Sequence variants of an 88-residue minibinder against a retroviral-type aspartyl protease

The target is a retroviral-type aspartyl protease of bacterial origin, possibly one domain of a longer protein. Enzymes of this family cut protein chains using catalytic aspartates.

Target sequence: MEGTATSELHMFRKVLPRPPEMGRLLVNVTVSNATDPSMTLDCEALVDTGASHLVLPAAWKPRLGKLETVRILYPETATQETVRGEICGPIRLEVEGFGPIFTEVMFINMHPTDGRYEPMLGYTPLEQIPVTVDMARHRLVEVAADLR

Starting binder sequence: MSSEIEELKRRLLEEVGMSREHAERIIEIVERYFGGELSRDPYLLILYGARRYPGETAIRFIVRQLARIPSILERRPELAKLVEELER

Predicted complex (target, then binder):
Amino acid sequence: MEGTATSELHMFRKVLPRPPEMGRLLVNVTVSNATDPSMTLDCEALVDTGASHLVLPAAWKPRLGKLETVRILYPETATQETVRGEICGPIRLEVEGFGPIFTEVMFINMHPTDGRYEPMLGYTPLEQIPVTVDMARHRLVEVAADLR
Amino acid sequence: MSSEIEELKRRLLEEVGMSREHAERIIEIVERYFGGELSRDPYLLILYGARRYPGETAIRFIVRQLARIPSILERRPELAKLVEELER
Repeated sequence: MEGTATSELHMFRKVLPRPPEMGRLLVNVTVSNATDPSMTLDCEALVDTGASHLVLPAAWKPRLGKLETVRILYPETATQETVRGEICGPIRLEVEGFGPIFTEVMFINMHPTDGRYEPMLGYTPLEQIPVTVDMARHRLVEVAADLR
Repeated sequence: MSSEIEELKRRLLEEVGMSREHAERIIEIVERYFGGELSRDPYLLILYGARRYPGETAIRFIVRQLARIPSILERRPELAKLVEELER
């Protein structure tokens, strides 16, 4: 099976089944329209440093009201397929336990699993908070700010 | 005095690379419309706009977005006029 899903093949090369909760870090986030705080959603997001942005399903865009489109991108997946990403903002992002930031969100057409979407929290917002992943404790931790 | 406002100016000039003229206009707006003190959300919105857009476009964007926040517009309705002046 020389499929085009190279990333999935890497996941299946492990001898042992992946333990539940190991390697997947989910965090609670609140996302709001930066200028209309009544337009807010809460979700769990998968921390995924391979993604650049907060990534939400395009189906959720109306829940955030009017957002300006910053740009439309056509990033390539690991299988070299092009997907449409609509980058919008500003949004206010608050990761539970940490202070808020203003950032951009990328909307993509996601396929739900069992009726559930899997939002992703990528590298740029993690840097802006700032936080990093504590692998030993399976949580985000605040990076010490320069000079306080 | 207000270390947050001084830090905002430093970030606009040094991190964003905004011209002194444009950075000072933003500070003047903050002083005039916010009494020289910013809560966290307007502060973050200013930095977002300054990083996203160049010069005059950044100023127009920032003022427009601040004026869309209902609690701010209620307290400072004159921001709507400033938006119109900047959009002309």

The site on the target combines strand residues E68, V70, R92, F102 and T103, loop residues A34, T35, P90, P100 and E104, and helix residue Q128. It offers a greasy surface around P90, P100 and F102, with charged groups at E68, R92 and E104. The binder meets it mainly through helices 3 and 4. Each variant below carries one or two mutations and is compared with the parent, the best design up to that point. All structures and effects here are computed, by comparing predicted interfaces, and none is measured.

The first variant combines R to Y at position 68 with I to S at position 69. In the parent, binder R68, on helix 4, lies against target T35 and forms a salt bridge with E68, while I69, in the loop that follows, also rests on T35. The pair seems to diminish predicted affinity greatly, and the parent is kept. The model no longer places the binder reliably, so no new contacts can be read. Tyrosine cannot replace arginine's positive charge beside E68, and serine offers less greasy surface than isoleucine; either loss may contribute.

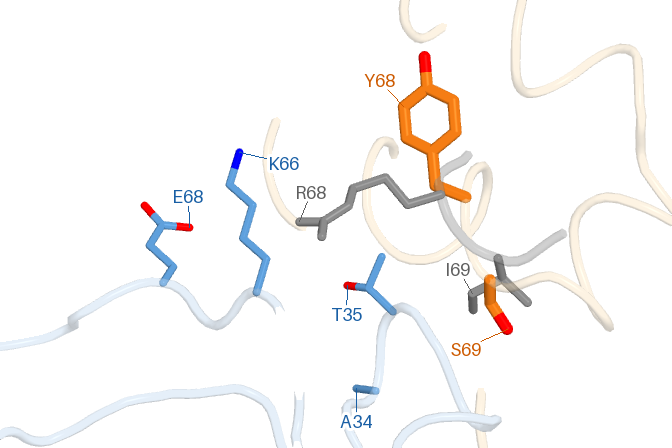
Close-up of R68Y and I69S near target residues T35 and E68, with old side chains gray, new ones orange and the target blue. Dashes in these pictures mark polar contacts in a single prediction; only those that persist from model to model count as bonds in the text.

The next variant carries R to Q at position 52. R52, on helix 3, forms a salt bridge with target E104, although it also sits near the like-charged R71. Summed up in a word, the predicted effect is "worse", and the parent stays. The variant has no dependable pose. Glutamine is polar but uncharged, so the likely cost is the attraction to E104, which seems to outweigh any relief from R71.

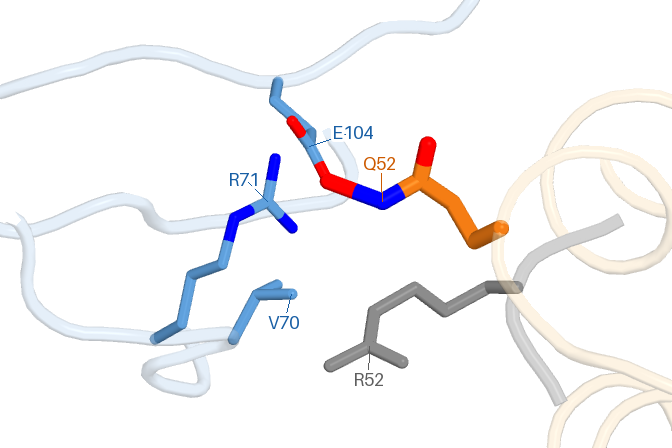
Close-up of R52Q, with target residues R71 and E104 drawn.

Y to D at position 48 is then tested together with R to M at position 52. Y48, on helix 3, covers target P90, F102, T103 and E104 and hydrogen-bonds to E104; R52 again pairs with E104. Versus the parent, this double variant is predicted to bind far worse, and it is dropped. Its placement is too uncertain to interpret. A plausible reason is that aspartate removes the aromatic surface and brings negative charge towards E104, just as methionine removes the positive partner.

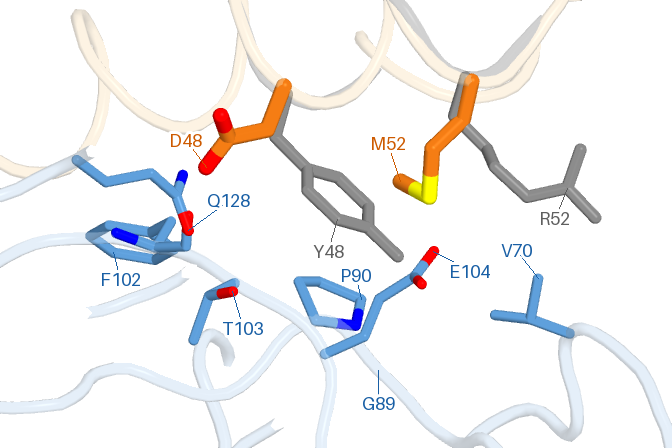
Close-up of Y48D and R52M laid onto the earlier design's pose, with target residues P90, F102 and E104 among those drawn.

L to I at position 45 is a change of shape more than of chemistry. L45, on helix 3, sits against target P90 and F102. Once the mutation is in the sequence, affinity is expected to be much lower, so leucine remains. The prediction settles on no clear binding arrangement. Both side chains are greasy and equal in size, which suggests that the different branching of isoleucine fits poorly here.

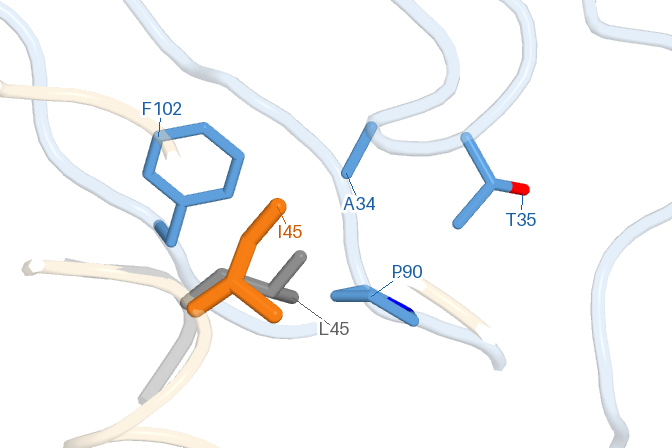
Close-up of L45I, with target residues P90 and F102 drawn.

The same position is revisited with L to T at position 45, alongside R to D at position 68. The parent residues provide greasy contact with P90 and F102 and a salt bridge to target E68, respectively. The combination seems to diminish predicted affinity severely, and the parent is unchanged. Again the interface cannot be modelled with confidence. Threonine is smaller and more polar than leucine, and aspartate would repel E68; the two effects cannot be separated.

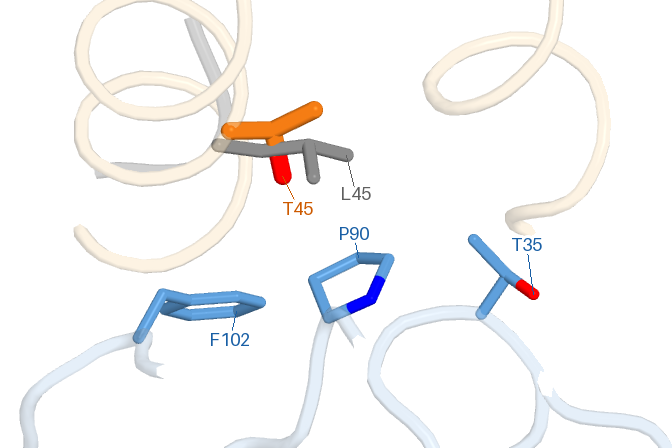
Close-up of L45T laid onto the earlier design's pose, with target residues T35, P90 and F102 drawn.

K to E at position 81 reverses a charge on helix 6, where the lysine has no steady contact with the target. In a word, its predicted effect is "neutral", and the parent is retained. The glutamate makes no steady contact either, consistent with a site too remote for its charge to matter much.

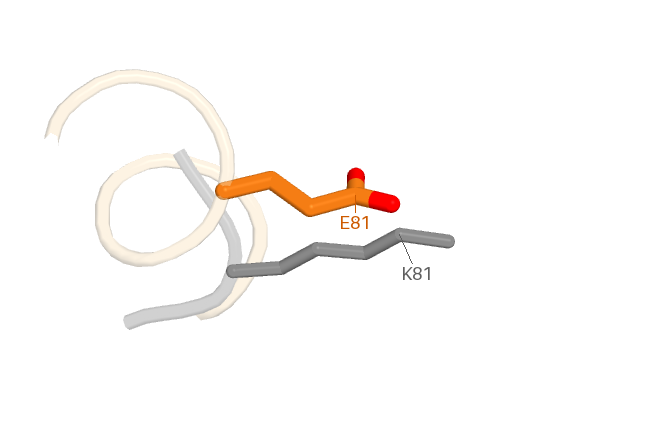
Close-up of K81E, where no target residue is close enough to be drawn.

L to E at position 45 is paired with R to Q at position 68. As before, L45 covers P90 and F102, and R68 touches T35 and bridges to E68. Versus the parent, the variant is predicted to bind far worse and is not carried forward. No trustworthy pose emerges. Glutamate would place a charge against a greasy patch, while glutamine lacks the charge that pairs with E68, so both changes are plausible contributors.

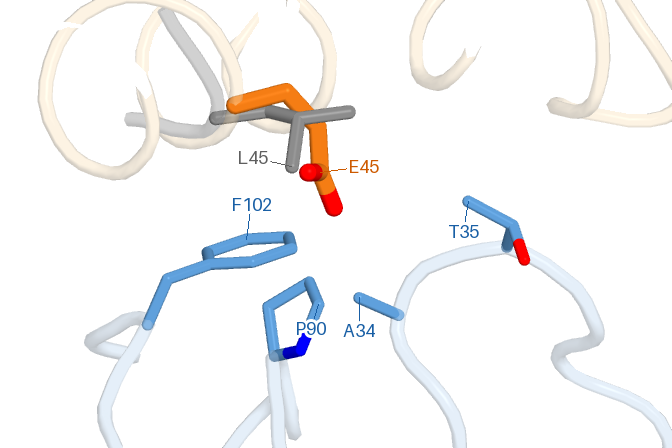
Close-up of L45E laid onto the earlier design's pose, with target residues P90 and F102 among those drawn.

Y to W at position 48 comes with R to K at position 76. Y48 covers P90, F102, T103 and E104 and hydrogen-bonds to E104; R76, in a loop, has no steady target contact. Once both mutations are in the sequence, affinity is expected to be much higher, and this variant becomes the parent. W48 keeps all four neighbors, and its side chain now hydrogen-bonds to the backbone of F102. K76 still touches nothing steadily. The larger aromatic surface of tryptophan is the likelier source of the gain, though the pair was not split.

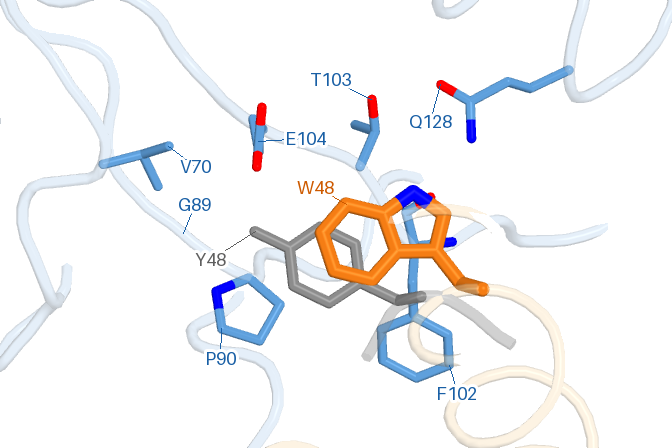
Close-up of Y48W, with target residues P90, F102, T103 and E104 among those drawn.

D to W at position 41 is joined by R to H at position 64. D41, on helix 3, forms a salt bridge with target R92 and touches F102; R64, on helix 4, forms one with E68. The double variant seems to diminish predicted affinity greatly, and the parent stands. The binder shifts to a different pose in which W41 covers P90, F102, T103 and E104, the same residues W48 covers in the parent, while H64 has no steady contact. Greasy contact at 41 apparently does not make up for the altered pose and lost charge pairs.

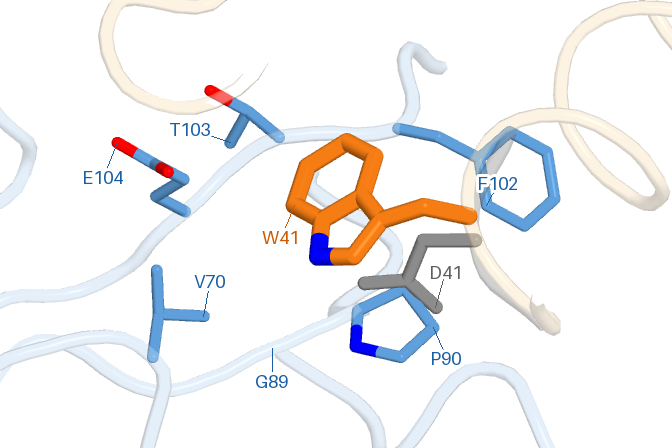
Close-up of D41W, the old binder laid onto the new pose, with target residues P90, F102, T103 and E104 among those drawn.

R to Q at position 64 and M in place of Q at position 65 alter neighboring residues on helix 4. R64 pairs with target E68, and Q65 rests on P90. The predicted effect, in a word, is "worse", and by a wide margin; neither mutation is kept. The contacts of the new residues cannot be assigned. Loss of the positive charge facing E68 is a reasonable suspect, but the part played by methionine remains unknown.

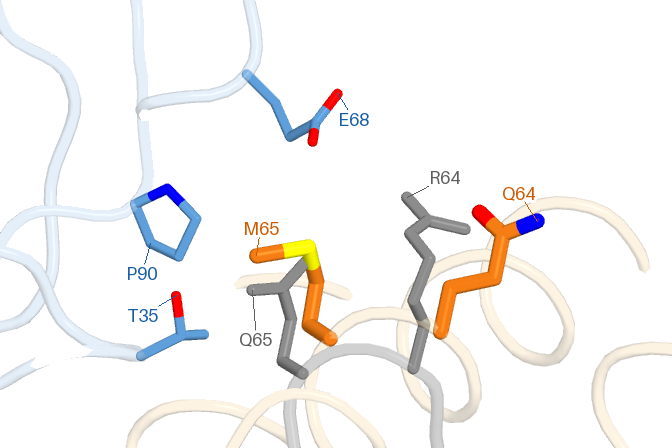
Close-up of R64Q and Q65M, with target residues E68 and P90 among those drawn.

P to V at position 70 affects the start of helix 5, where the proline only grazes target T35. Versus the parent, the variant is predicted to bind far worse, and proline is retained. The model loses its firm placement of the binder. So slight a contact hardly explains so large an effect; proline's rigidity may help hold this part of the binder in shape.

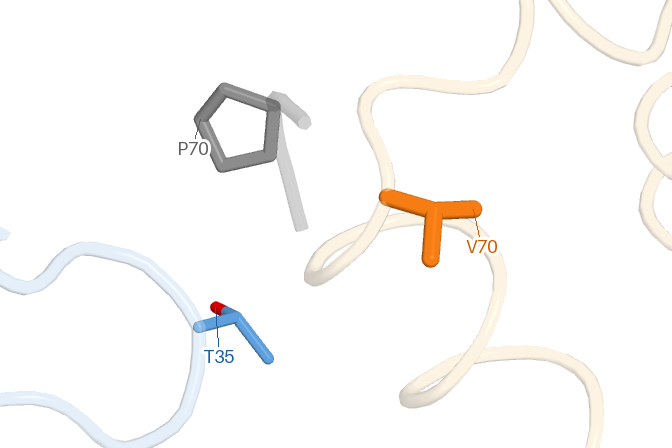
Close-up of P70V laid onto the earlier design's pose, with target residue T35 drawn.

L to Y at position 44 enlarges a helix 3 residue that lies against target F102. Once tyrosine is in the sequence, affinity is expected to be much lower, and the parent does not change. The resulting interface is not resolved with confidence. Tyrosine is bulkier than leucine and carries a polar hydroxyl, so it may not fit the space beside F102.

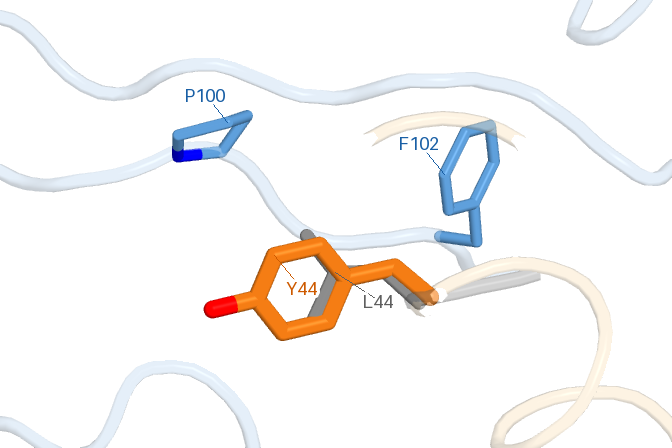
Close-up of L44Y laid onto the earlier design's pose, with target residues P100 and F102 drawn.

E to D at position 24 shortens an acidic side chain on helix 2, which has no steady contact with the target. The mutation seems to leave predicted affinity intact, and the parent is kept. Aspartate touches nothing on the target either, and the negative charge is preserved.

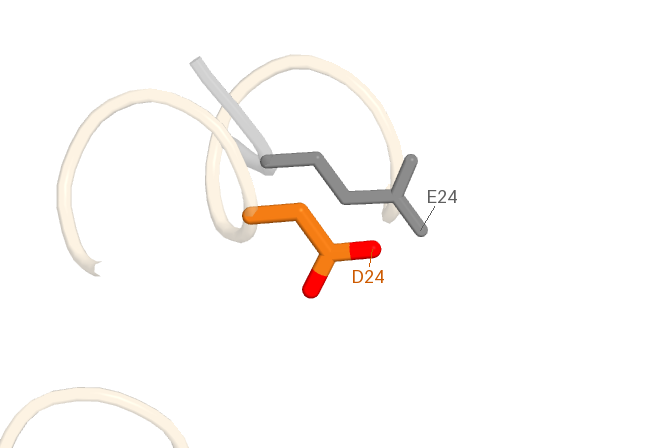
Close-up of E24D, where no target residue is close enough to be drawn.

V to A at position 83 trims a greasy side chain on helix 6, also without steady target contact. The word for its predicted effect is "better", and the variant becomes the parent. Since alanine makes no steady contact either, the interface offers no explanation for the gain.

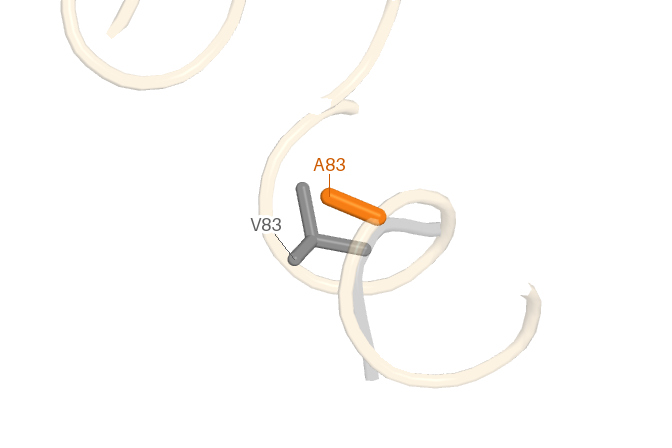
Close-up of V83A, where no target residue is close enough to be drawn.

R to A at position 11 removes a charged side chain from helix 1, where the arginine does not steadily touch the target. Versus the parent, the variant is predicted to bind about equally well, and it is not carried forward. A11 has no steady contact. Binder R40 is no longer seen close to the like-charged target R92, but this brings no clear benefit.

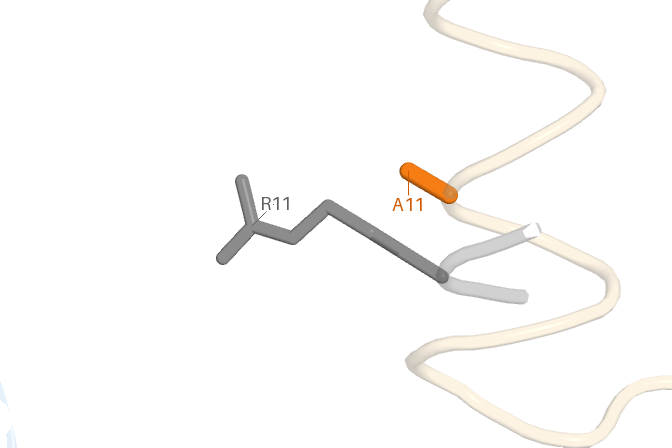
Close-up of R11A, where no target residue is close enough to be drawn.

R to A at position 11 is then combined with I to Y at position 69. R11 has no steady target contact, while I69 rests on T35. Once both are in the sequence, affinity is expected to be higher, and this variant becomes the parent. Y69 stays against T35; nearby, R64 gains contact with E68 as R68 leaves T35. Because R11A alone is neutral in the same parent, the gain points to Y69, perhaps through its larger surface, or to the two together.

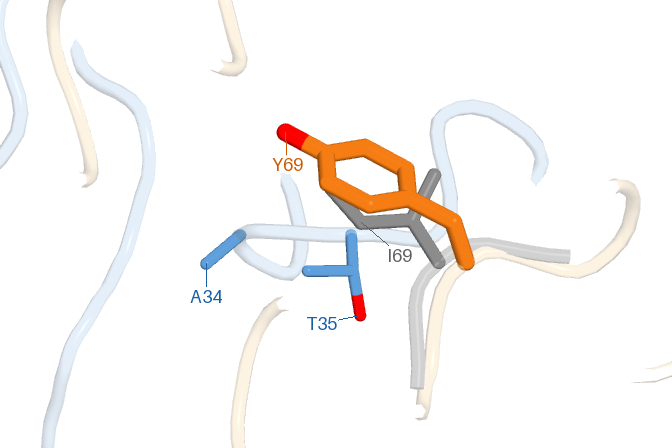
Close-up of I69Y, with target residues A34 and T35 drawn.

W to F at position 48 is tested with Q to F at position 65. W48 covers P90, F102, T103 and E104 and hydrogen-bonds to the backbone of F102; Q65 touches P90. The pair seems to diminish predicted affinity greatly, and the parent is unchanged. F48 loses both P90 and the hydrogen bond, which its side chain cannot form. F65 reaches T35, E68 and P90, yet Y69 leaves T35 and R64 no longer rests on E68. Added greasy contact at 65 thus fails to compensate.

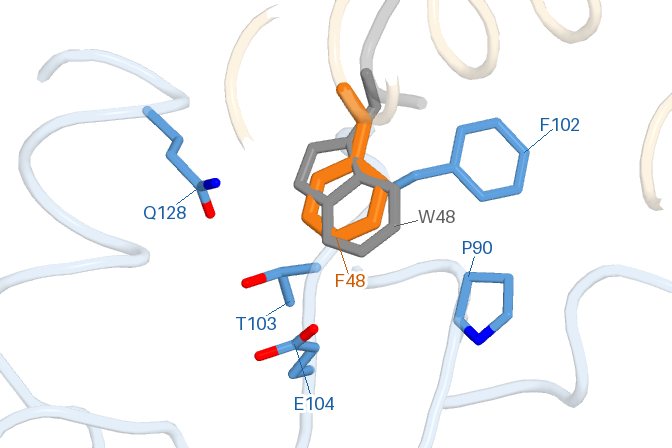
Close-up of W48F, with target residues P90, F102, T103 and E104 among those drawn.

W to Y at position 48 is paired with R to N at position 52. The parent residues supply the broad aromatic contact and hydrogen bond just described, and a salt bridge to target E104. In a word, the variant is predicted to be "worse", by a large margin, and is set aside. Its binding pose is left unsettled. Asparagine is short and uncharged, so it cannot replace the E104 salt bridge, while tyrosine has a smaller ring system than tryptophan.

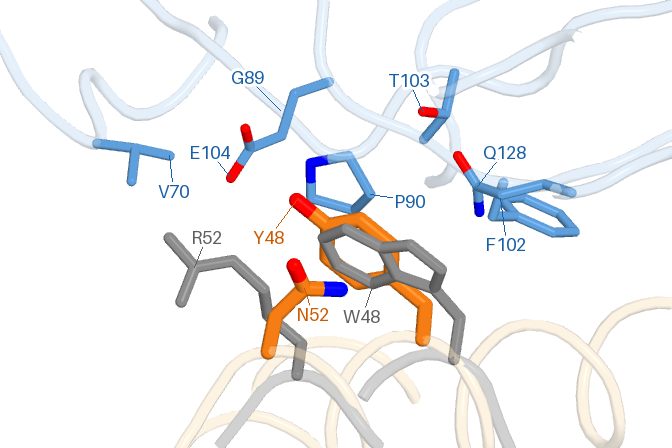
Close-up of W48Y and R52N, with target residues P90, F102 and E104 among those drawn.

W to K at position 48 replaces the same aromatic residue with a flexible, charged one. Versus the parent, this variant is predicted to bind far worse, and tryptophan stays. No reliable contacts are available for K48. Even with acidic E104 nearby, a positive charge probably cannot substitute for aromatic cover over P90 and F102.

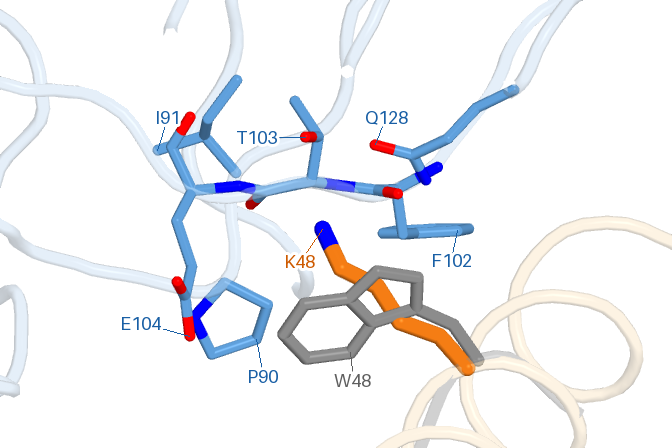
Close-up of W48K laid onto the earlier design's pose, with target residues P90, F102 and E104 among those drawn.

The best design overall is the parent that stands after these comparisons. It carries R11A, Y48W, I69Y, R76K and V83A, and is predicted to bind far better than the starting binder.

Final binder sequence: MSSEIEELKRALLEEVGMSREHAERIIEIVERYFGGELSRDPYLLILWGARRYPGETAIRFIVRQLARYPSILERKPELAKLAEELER

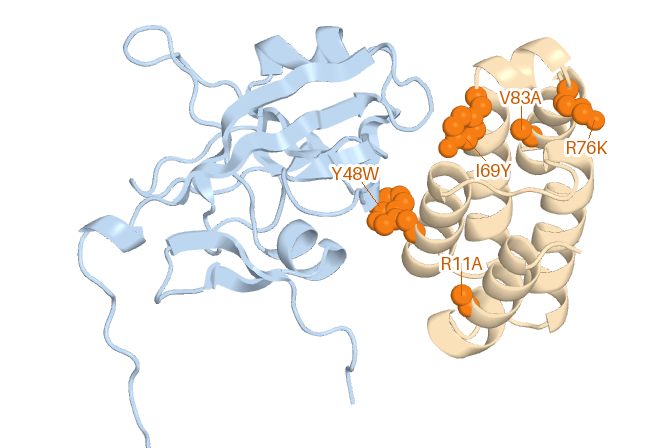
The whole final complex, with the target pale blue, the binder pale orange and the side chains that differ from the start shown as orange spheres.

Taken together, the predictions favor a binder that sets a greasy, aromatic core against P90 and F102 and surrounds it with matched charges. Position 48 carries much of this core and favors tryptophan: lysine alone is far worse, while aspartate, phenylalanine and a return to tyrosine fail only in combination with other mutations. Positions 44 and 45 favor leucine; tyrosine at 44 and isoleucine at 45 each fail alone, so greasiness without the right shape is not enough.

Around the core, arginine at 52 suits E104, and its loss to glutamine alone is harmful. Arginines at 64 and 68 both pair with E68, and aspartate at 41 pairs with R92. Keeping these charges is sensible, but their replacements were tested only in pairs, so their separate worth is uncertain. The same doubt applies to glutamine at 65, where neither methionine nor phenylalanine appears in a successful pair.

At the edge, tyrosine at 69 is favored against T35, and proline at 70 is worth keeping despite its slight contact. What the predictions advise against is charge or poor shape over the greasy patch, acidic groups facing E68 or E104, and the loss of arginines that pair with them. Far from the interface, most changes are neutral, but V83A shows that a predicted gain can arise where contacts give no reason for it.